# Designing an antibody Fv against diphthamide biosynthesis protein 3

The binder covers a surface of strands and loops on *Caenorhabditis elegans* diphthamide biosynthesis protein 3, where cysteines and prolines lie beside charged side chains. All structures and binding outcomes here are computed predictions, and none comes from an assay.

Target sequence: MSVFHDEVEIEDFEFDEEKDVYHYPCPCGDRFEIPREMLEMGEDVAQCPSCSLLIRVIYDPEDFVKLETISTSKPIAEPV

Starting design: VH: QVQLVQSGAEVKKPGASVKVSCKGSGYTFSDGLMHWVRQAPGQRLEWIGEILPVYGITKYNQKFKGRVTLTVDISASTAYMELSSLRSEDTAVYYCARGSREITLGGTPVIWGQGTLVTVSS VL: DVVMTQSPLSLPVTPGEPASISCRSSQSVLSFSGDNYLNWYLQKPGQSPQLLIYGASNRFSGVPDRFSGSGSGTDFTLKISRVEAEDVGVYYCMQHFGGSITFGQGTKVEIK

In silico complex, binder last:
Amino acid sequence: MSVFHDEVEIEDFEFDEEKDVYHYPCPCGDRFEIPREMLEMGEDVAQCPSCSLLIRVIYDPEDFVKLETISTSKPIAEPV
Amino acid sequence: QVQLVQSGAEVKKPGASVKVSCKGSGYTFSDGLMHWVRQAPGQRLEWIGEILPVYGITKYNQKFKGRVTLTVDISASTAYMELSSLRSEDTAVYYCARGSREITLGGTPVIWGQGTLVTVSS
Amino acid sequence: DVVMTQSPLSLPVTPGEPASISCRSSQSVLSFSGDNYLNWYLQKPGQSPQLLIYGASNRFSGVPDRFSGSGSGTDFTLKISRVEAEDVGVYYCMQHFGGSITFGQGTKVEIK
């Protein structure tokens, strides 16, 4: 059974551009993490790898739509 | 100096309970995870569970579900592990251990107590 | 549960010779940030475990540079470049990924 520690807006996370992962401090001394790719897939839970605390990530899903996926899935199949 | 000092050895009969204490000093007790680990004679180290003192949030190894309770008294800088319904296979040295905030992978056990021998015999 | 498997389980060595210990996890212990949640501990006879290596490859403060760790994901190795008499004891790998901790069986290093 998971325990949600908090709800945090994505703007309060620190973004690691090299690893493409968002981080937020965990009370245990580690960091919550969620890759950008997961936000693009609609996930909204960041997890601490050490203690497994969870936080809910608040964000606008439209800010993370992966256009490449959309364009490759339906080339000219619908109302054109 | 960061230290974890555990309570003394215990001898118990099957069916009893034991409560081991672990007093921390030289650091802010509420910071980071406190782990409990045991080692039966000649066996590997076995994780029992962990507690995050600031919130009292616990996680237990499923093997011990229903028999172990981890608690803390932050004002006394002391963590406790209680194991109930003791059996002879619970004979082991029980350790507390905590992570150091100086380690980038926080929560990892770095500082270990001296161990508490619990002997369960009929 | 993540199973940690060490080999060898017994490792008699001559002082001054190298030693190598393998550890495999049944699941990856690599975080999204590329950190390996894998530690190595030494338990000398009659003592509590002591941390040697964290994050698969980082030596803890005060640990001699003859100890080194390597590997990622599921396969890890601890090496001692020149074993000394004080290195006798049982070595454990440990994973701490995903909120659970499991230890390997231990590798007993002793002077032959």

Numbering is sequential along each chain, and binder residues are labelled heavy or light. Each candidate modifies the running best, initially the starting design.

## Candidate 1

Problem: Light Ser33 in CDR-L1 hydrogen-bonds to target Lys19, His23 and Glu33, while light Phe97 in CDR-L3 rests on target Pro49. What does light p.Ser33Tyr + p.Phe97Leu do?

Solution: Predicted binding is greatly reduced. Tyrosine contacts target His23, Arg31 and Glu33 but loses hydrogen bonding to Glu33, and leucine hardly reaches the proline. Either loss could be responsible.

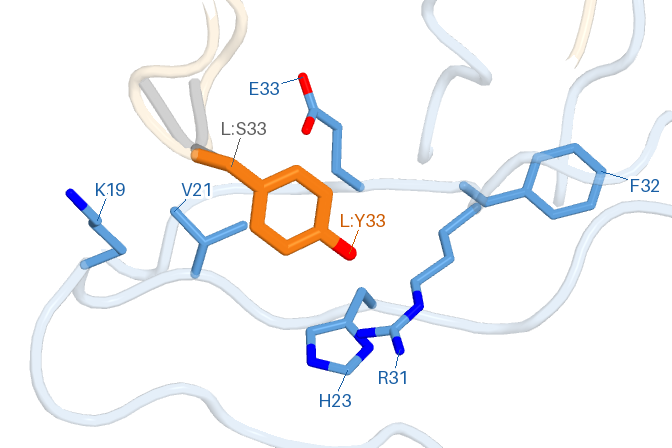
Light p.Ser33Tyr is shown with the old side chain gray, the new one orange, and target residues including His23, Arg31 and Glu33 blue. In every panel, a dashed line is a polar contact in that particular model; the text goes by what most predictions agree on, which may be fewer bonds.

## Candidate 2

Problem: Heavy Leu33 in CDR-H1 contacts target Cys28, which heavy Gly107 in CDR-H3 grazes. Light Ser33 bonds to target Lys19, His23 and Glu33. How does heavy p.Leu33Tyr + heavy p.Gly107Leu + light p.Ser33Asp fare?

Solution: It reduces predicted binding. Both heavy replacements gain contacts, and aspartate forms a salt bridge with target Arg31 but sits near target Asp16 and Glu33. Charge repulsion, or lost packing by heavy Leu52, may outweigh the gains.

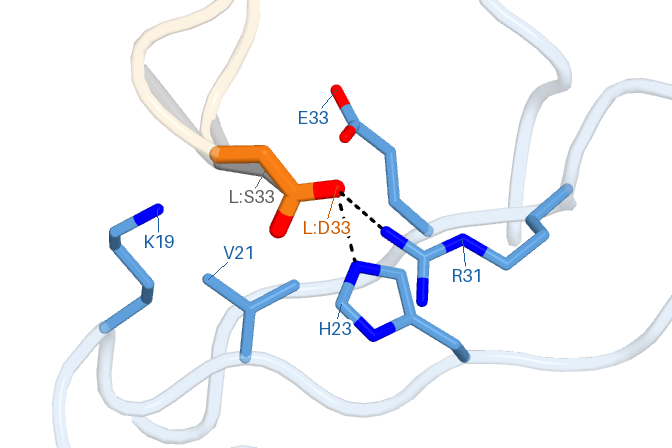
Light p.Ser33Asp is shown with target Lys19, His23, Arg31 and Glu33.

## Candidate 3

Problem: In CDR-H3, heavy Ser100 and Thr104 lack stable target contacts, and the heavy Gly106 backbone bonds to target Ser50. What follows from heavy p.Ser100Asp + p.Thr104Arg + p.Gly106Ala?

Solution: Predicted binding is improved, making this the running best. Arginine forms a salt bridge with target Asp30, though it lies against target Arg31. Alanine keeps the backbone bond and contacts target Cys28, Gly29 and Asp30, while aspartate finds no lasting partner. No single change can be credited.

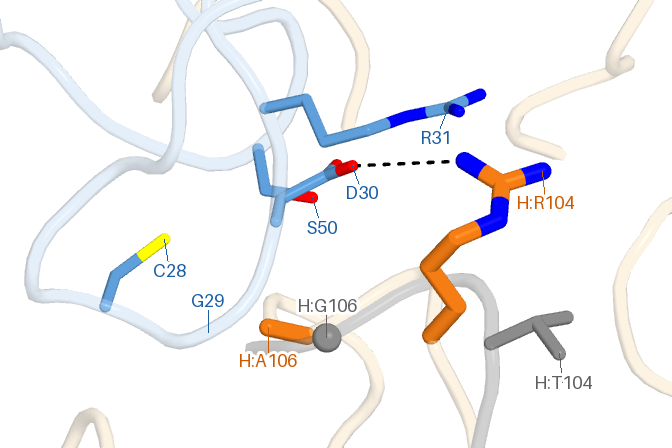
Heavy p.Thr104Arg + p.Gly106Ala is shown with target Cys28, Asp30, Arg31 and Ser50.

## Candidate 4

Problem: Heavy Ala106 lies against target Cys28, Gly29 and Asp30. What happens with heavy p.Ala106Thr?

Solution: Predicted binding is essentially unchanged, so alanine stays. Threonine hydrogen-bonds to the target Cys28 backbone but leaves Asp30, possibly an even trade.

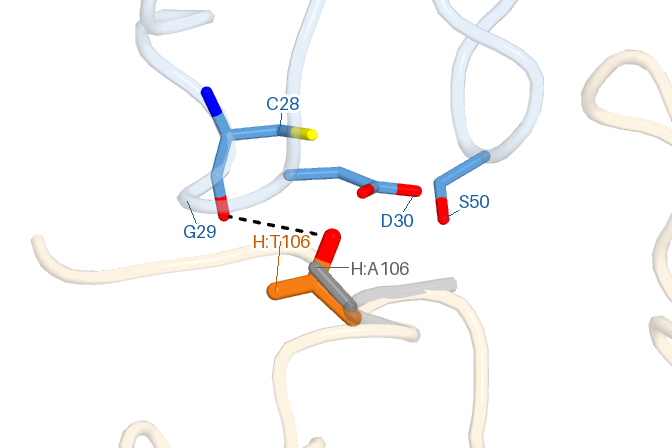
Heavy p.Ala106Thr is shown with target Cys28, Gly29, Asp30 and Ser50.

## Candidate 5

Problem: Heavy Arg104 pairs with target Asp30, heavy Ala106 contacts target Cys28 through Asp30, and heavy Pro109 in CDR-H3 has no stable target partner. What does heavy p.Arg104Thr + p.Ala106Gly + p.Pro109Ile do?

Solution: The running best stands, with predicted binding about unchanged. The salt bridge and alanine packing disappear, while glycine's backbone bonds to target Asp30. Either the lost contacts matter little, or something offsets them, perhaps isoleucine acting from outside the interface.

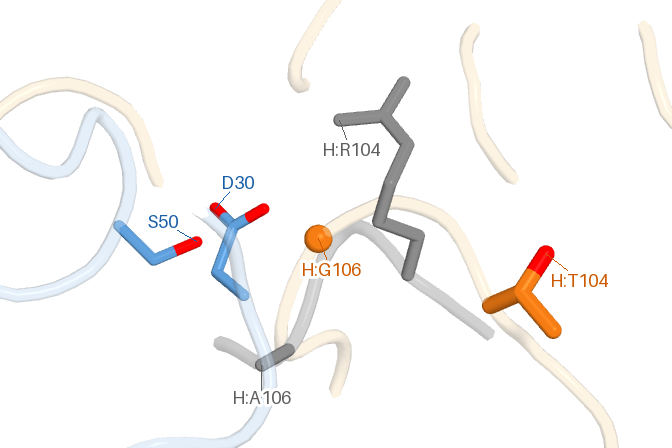
Heavy p.Arg104Thr + p.Ala106Gly is shown with target Asp30 and Ser50, the old binder overlaid on the new pose.

## Candidate 6

Problem: Neither heavy Pro53 in CDR-H2 nor heavy Arg101 in CDR-H3 consistently touches the target. How does heavy p.Pro53Val + p.Arg101Pro fare?

Solution: Predicted binding is slightly improved, and both changes are carried forward. Neither new residue gains a stable contact that would explain this. Removing and adding proline may alter loop shape.

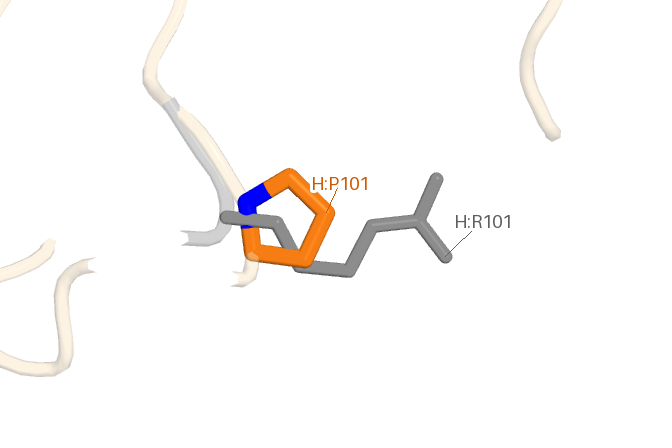
Heavy p.Arg101Pro is shown, with no target residue near enough to draw.

## Candidate 7

Problem: Heavy Tyr55 in CDR-H2 contacts target His5 and Pro27, heavy Ala106 contacts target Cys28 through Asp30, and light Ser33 bonds to target His23 and Glu33. What follows from heavy p.Tyr55Phe + heavy p.Ala106Gly + light p.Ser33Tyr?

Solution: Predicted binding is reduced. Phenylalanine preserves the ring's contacts, but glycine only skims the target and heavy Arg104 loses its salt bridge. Light Tyr33 gains packing and a bond to the target Phe32 backbone, but lacks serine's side-chain bonds. A small hydroxyl side chain may suit this polar spot better, although no candidate isolates it.

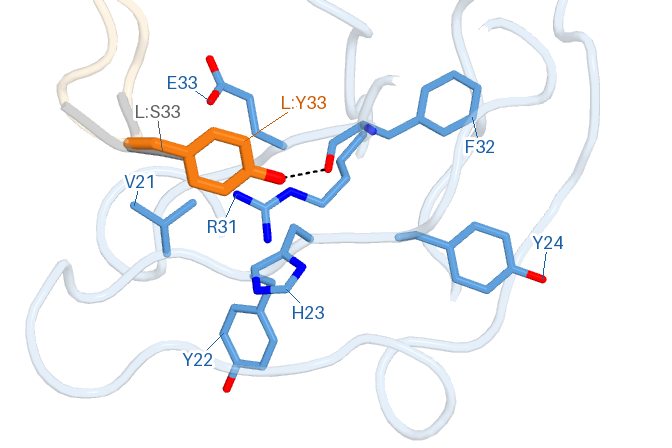
Light p.Ser33Tyr is shown with target Val21, His23, Arg31, Phe32 and Glu33.

## Candidate 8

Problem: In CDR-L1, light Phe32 covers target Val21, Glu33, Pro35 and Met38. Light Tyr37 hydrogen-bonds to target Asp30 and rests on Pro49 and Ser50. What does light p.Phe32Ile + p.Tyr37Ile do?

Solution: It greatly reduces predicted binding. Light Ile32 retains only target Pro35, and light Ile37 holds no stable contact. The branched side chains probably lack the rings' reach, and isoleucine has no hydroxyl to offer.

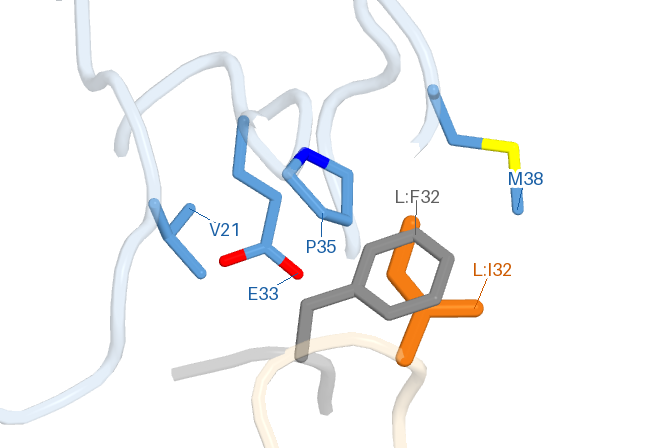
Light p.Phe32Ile is shown with target Val21, Glu33, Pro35 and Met38.

## Candidate 9

Problem: Heavy Leu33 contacts target Cys28 and Cys51, and light Phe32 covers the patch around target Pro35. The light Gly98 backbone in CDR-L3 bonds to target Pro49 and Ser52. What happens with heavy p.Leu33Ala + light p.Phe32Trp + light p.Gly98Gln?

Solution: Predicted binding is about unchanged, and nothing is carried forward. Alanine loses most of the cysteine contact, but tryptophan covers target Glu33, Ile34, Pro35 and Met38, and glutamine keeps the backbone bonds. Preserving these light-chain roles may be enough.

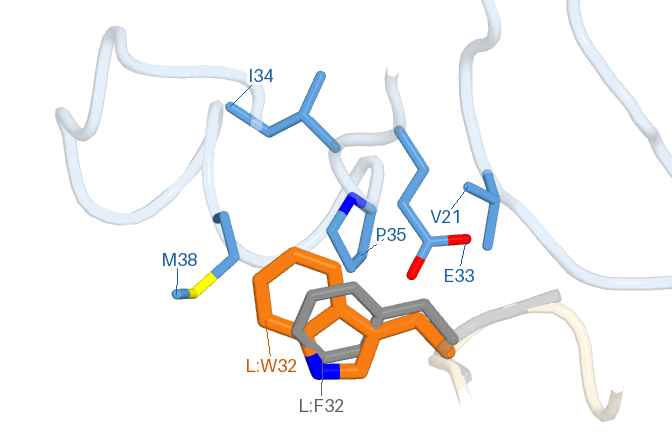
Light p.Phe32Trp is shown with target Val21, Glu33, Ile34, Pro35 and Met38.

## Candidate 10

Problem: Heavy Ala106 contacts target Cys28 through Asp30 and bonds to target Ser50. How does heavy p.Ala106Ile fare?

Solution: With predicted binding essentially unchanged, alanine remains. Isoleucine only brushes target Asp30 and Ser50, and the heavy Arg104 salt bridge goes, while heavy Leu105 meets target Arg31. The loop seems to tolerate several arrangements.

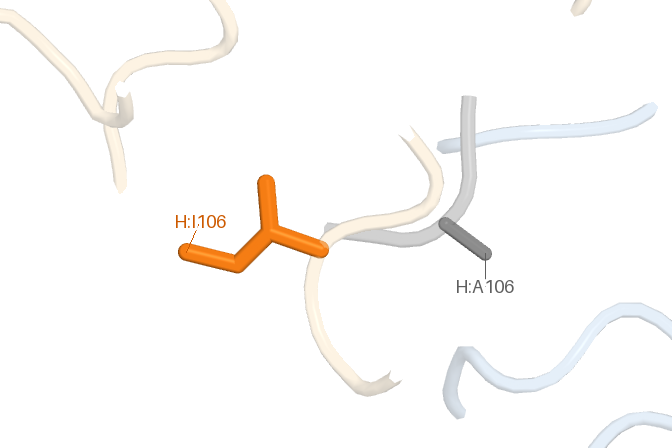
Heavy p.Ala106Ile is shown with the old binder overlaid on the new pose and no target residue near enough to draw.

## Candidate 11

Problem: Light Phe32 covers the patch around target Pro35, light Gly34 grazes target Lys19, and light Tyr37 bonds to target Asp30. What follows from light p.Phe32Val + p.Gly34Gln + p.Tyr37Glu?

Solution: Predicted binding is sharply reduced. Valine misses target Val21 and Met38, glutamine adds little, and glutamate scarcely reaches target Pro49. Losing both rings is again the likely cause, and a carboxylate may be unwelcome near target Asp30.

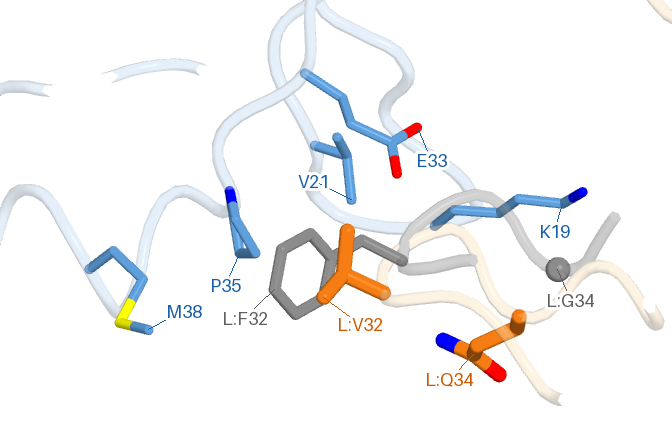
Light p.Phe32Val + p.Gly34Gln is shown with target Lys19, Val21, Glu33, Pro35 and Met38.

## Candidate 12

Problem: Heavy Gly32 in CDR-H1 skims target Pro27 and Cys28, while the light Gly99 backbone in CDR-L3 bonds to target Ser50 and Ser52. What does heavy p.Gly32Val + light p.Gly99Lys do?

Solution: Predicted binding is probably reduced. Neither replacement maintains target contact, although light Asp35 gains a salt bridge with target Arg31. Glycine may let CDR-L3 approach closely enough to bond.

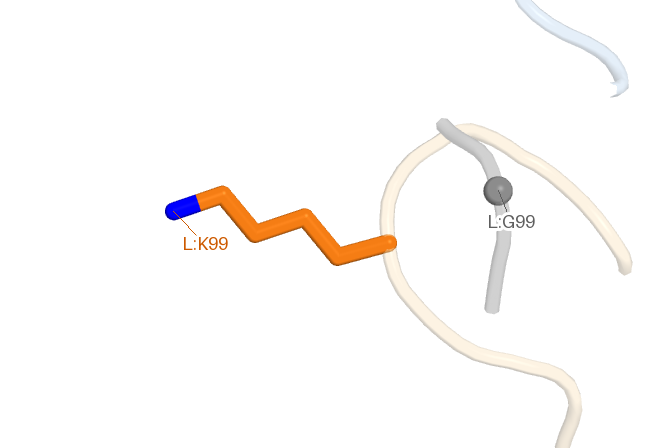
Light p.Gly99Lys is shown with the old binder overlaid on the new pose and no target residue near enough to draw.

## Candidate 13

Problem: Heavy Tyr55 contacts target His5 and Pro27, and heavy Arg104 pairs with target Asp30 beside Arg31. What happens with heavy p.Tyr55Phe + p.Arg104Tyr?

Solution: Predicted binding is about unchanged, and the running best stands. Phenylalanine contacts target Phe4 and Pro27, while the new tyrosine grazes target Gly29 and Asp30. The salt bridge seems dispensable, perhaps because repulsion from target Arg31 offsets it.

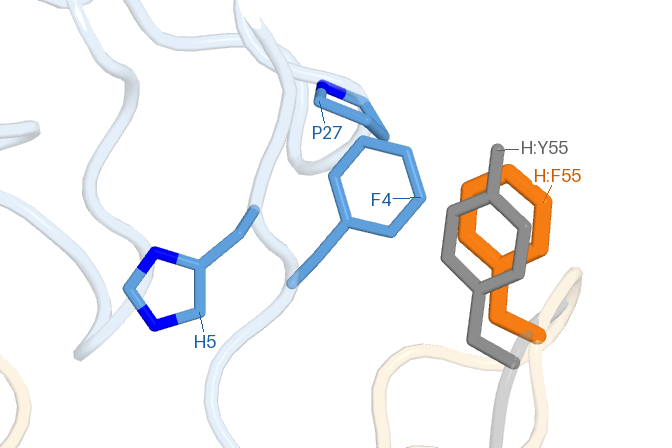
Heavy p.Tyr55Phe is shown with target Phe4, His5 and Pro27.

## Candidate 14

Problem: Heavy Pro109 has no lasting target contact. How does heavy p.Pro109Leu fare?

Solution: It improves predicted binding and becomes the running best. Leucine also lacks a stable target partner, so direct contact does not explain the gain. Heavy Arg104 now lies against target Asp30 and heavy Ala106 leaves target Gly29, suggesting that CDR-H3 settles differently.

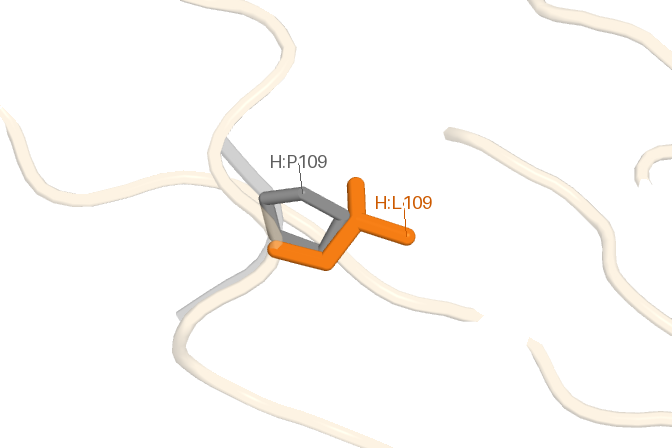
Heavy p.Pro109Leu is shown, with no target residue near enough to draw.

## What this target wants

Candidate 14 is the overall best, carrying heavy p.Pro53Val + p.Ser100Asp + p.Arg101Pro + p.Thr104Arg + p.Gly106Ala + p.Pro109Leu. Its predicted binding is greatly improved over the start, and its interface is modelled with confidence.

Final design: VH: QVQLVQSGAEVKKPGASVKVSCKGSGYTFSDGLMHWVRQAPGQRLEWIGEILVVYGITKYNQKFKGRVTLTVDISASTAYMELSSLRSEDTAVYYCARGDPEIRLAGTLVIWGQGTLVTVSS VL: DVVMTQSPLSLPVTPGEPASISCRSSQSVLSFSGDNYLNWYLQKPGQSPQLLIYGASNRFSGVPDRFSGSGSGTDFTLKISRVEAEDVGVYYCMQHFGGSITFGQGTKVEIK

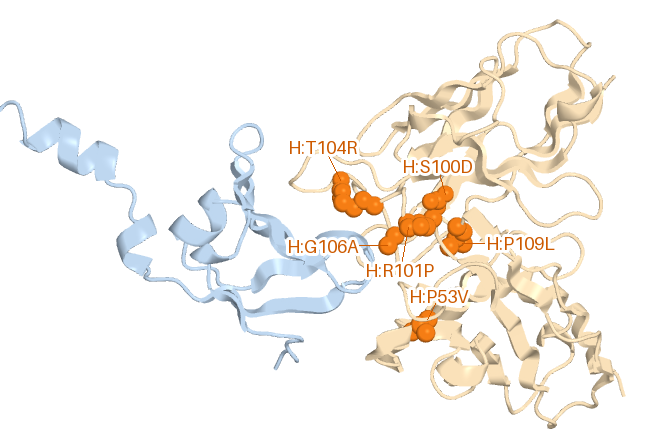
The final complex is shown with the target pale blue, the binder pale orange, and side chains that differ from the start as orange spheres.

The predictions favor preserving the light-chain contacts, though the evidence comes from combined changes. That means an aromatic ring at light 32 over target Pro35 and Met38, serine at light 33 for target His23 and Glu33, and tyrosine at light 37 for target Asp30 and Pro49. Light 98 and 99 supply backbone bonds, probably best with glycine at 99.

Heavy Leu33, Leu52, Tyr55 and Ile57 provide largely nonpolar packing around target Pro27, Cys28 and Leu53. Heavy 104 and 106 tolerate varied side chains, while heavy 109 favors leucine over proline despite lacking stable target contact.

The predictions argue against replacing both CDR-L1 rings with nonaromatic side chains, or putting tyrosine or aspartate at light 33, even when doing so adds contacts.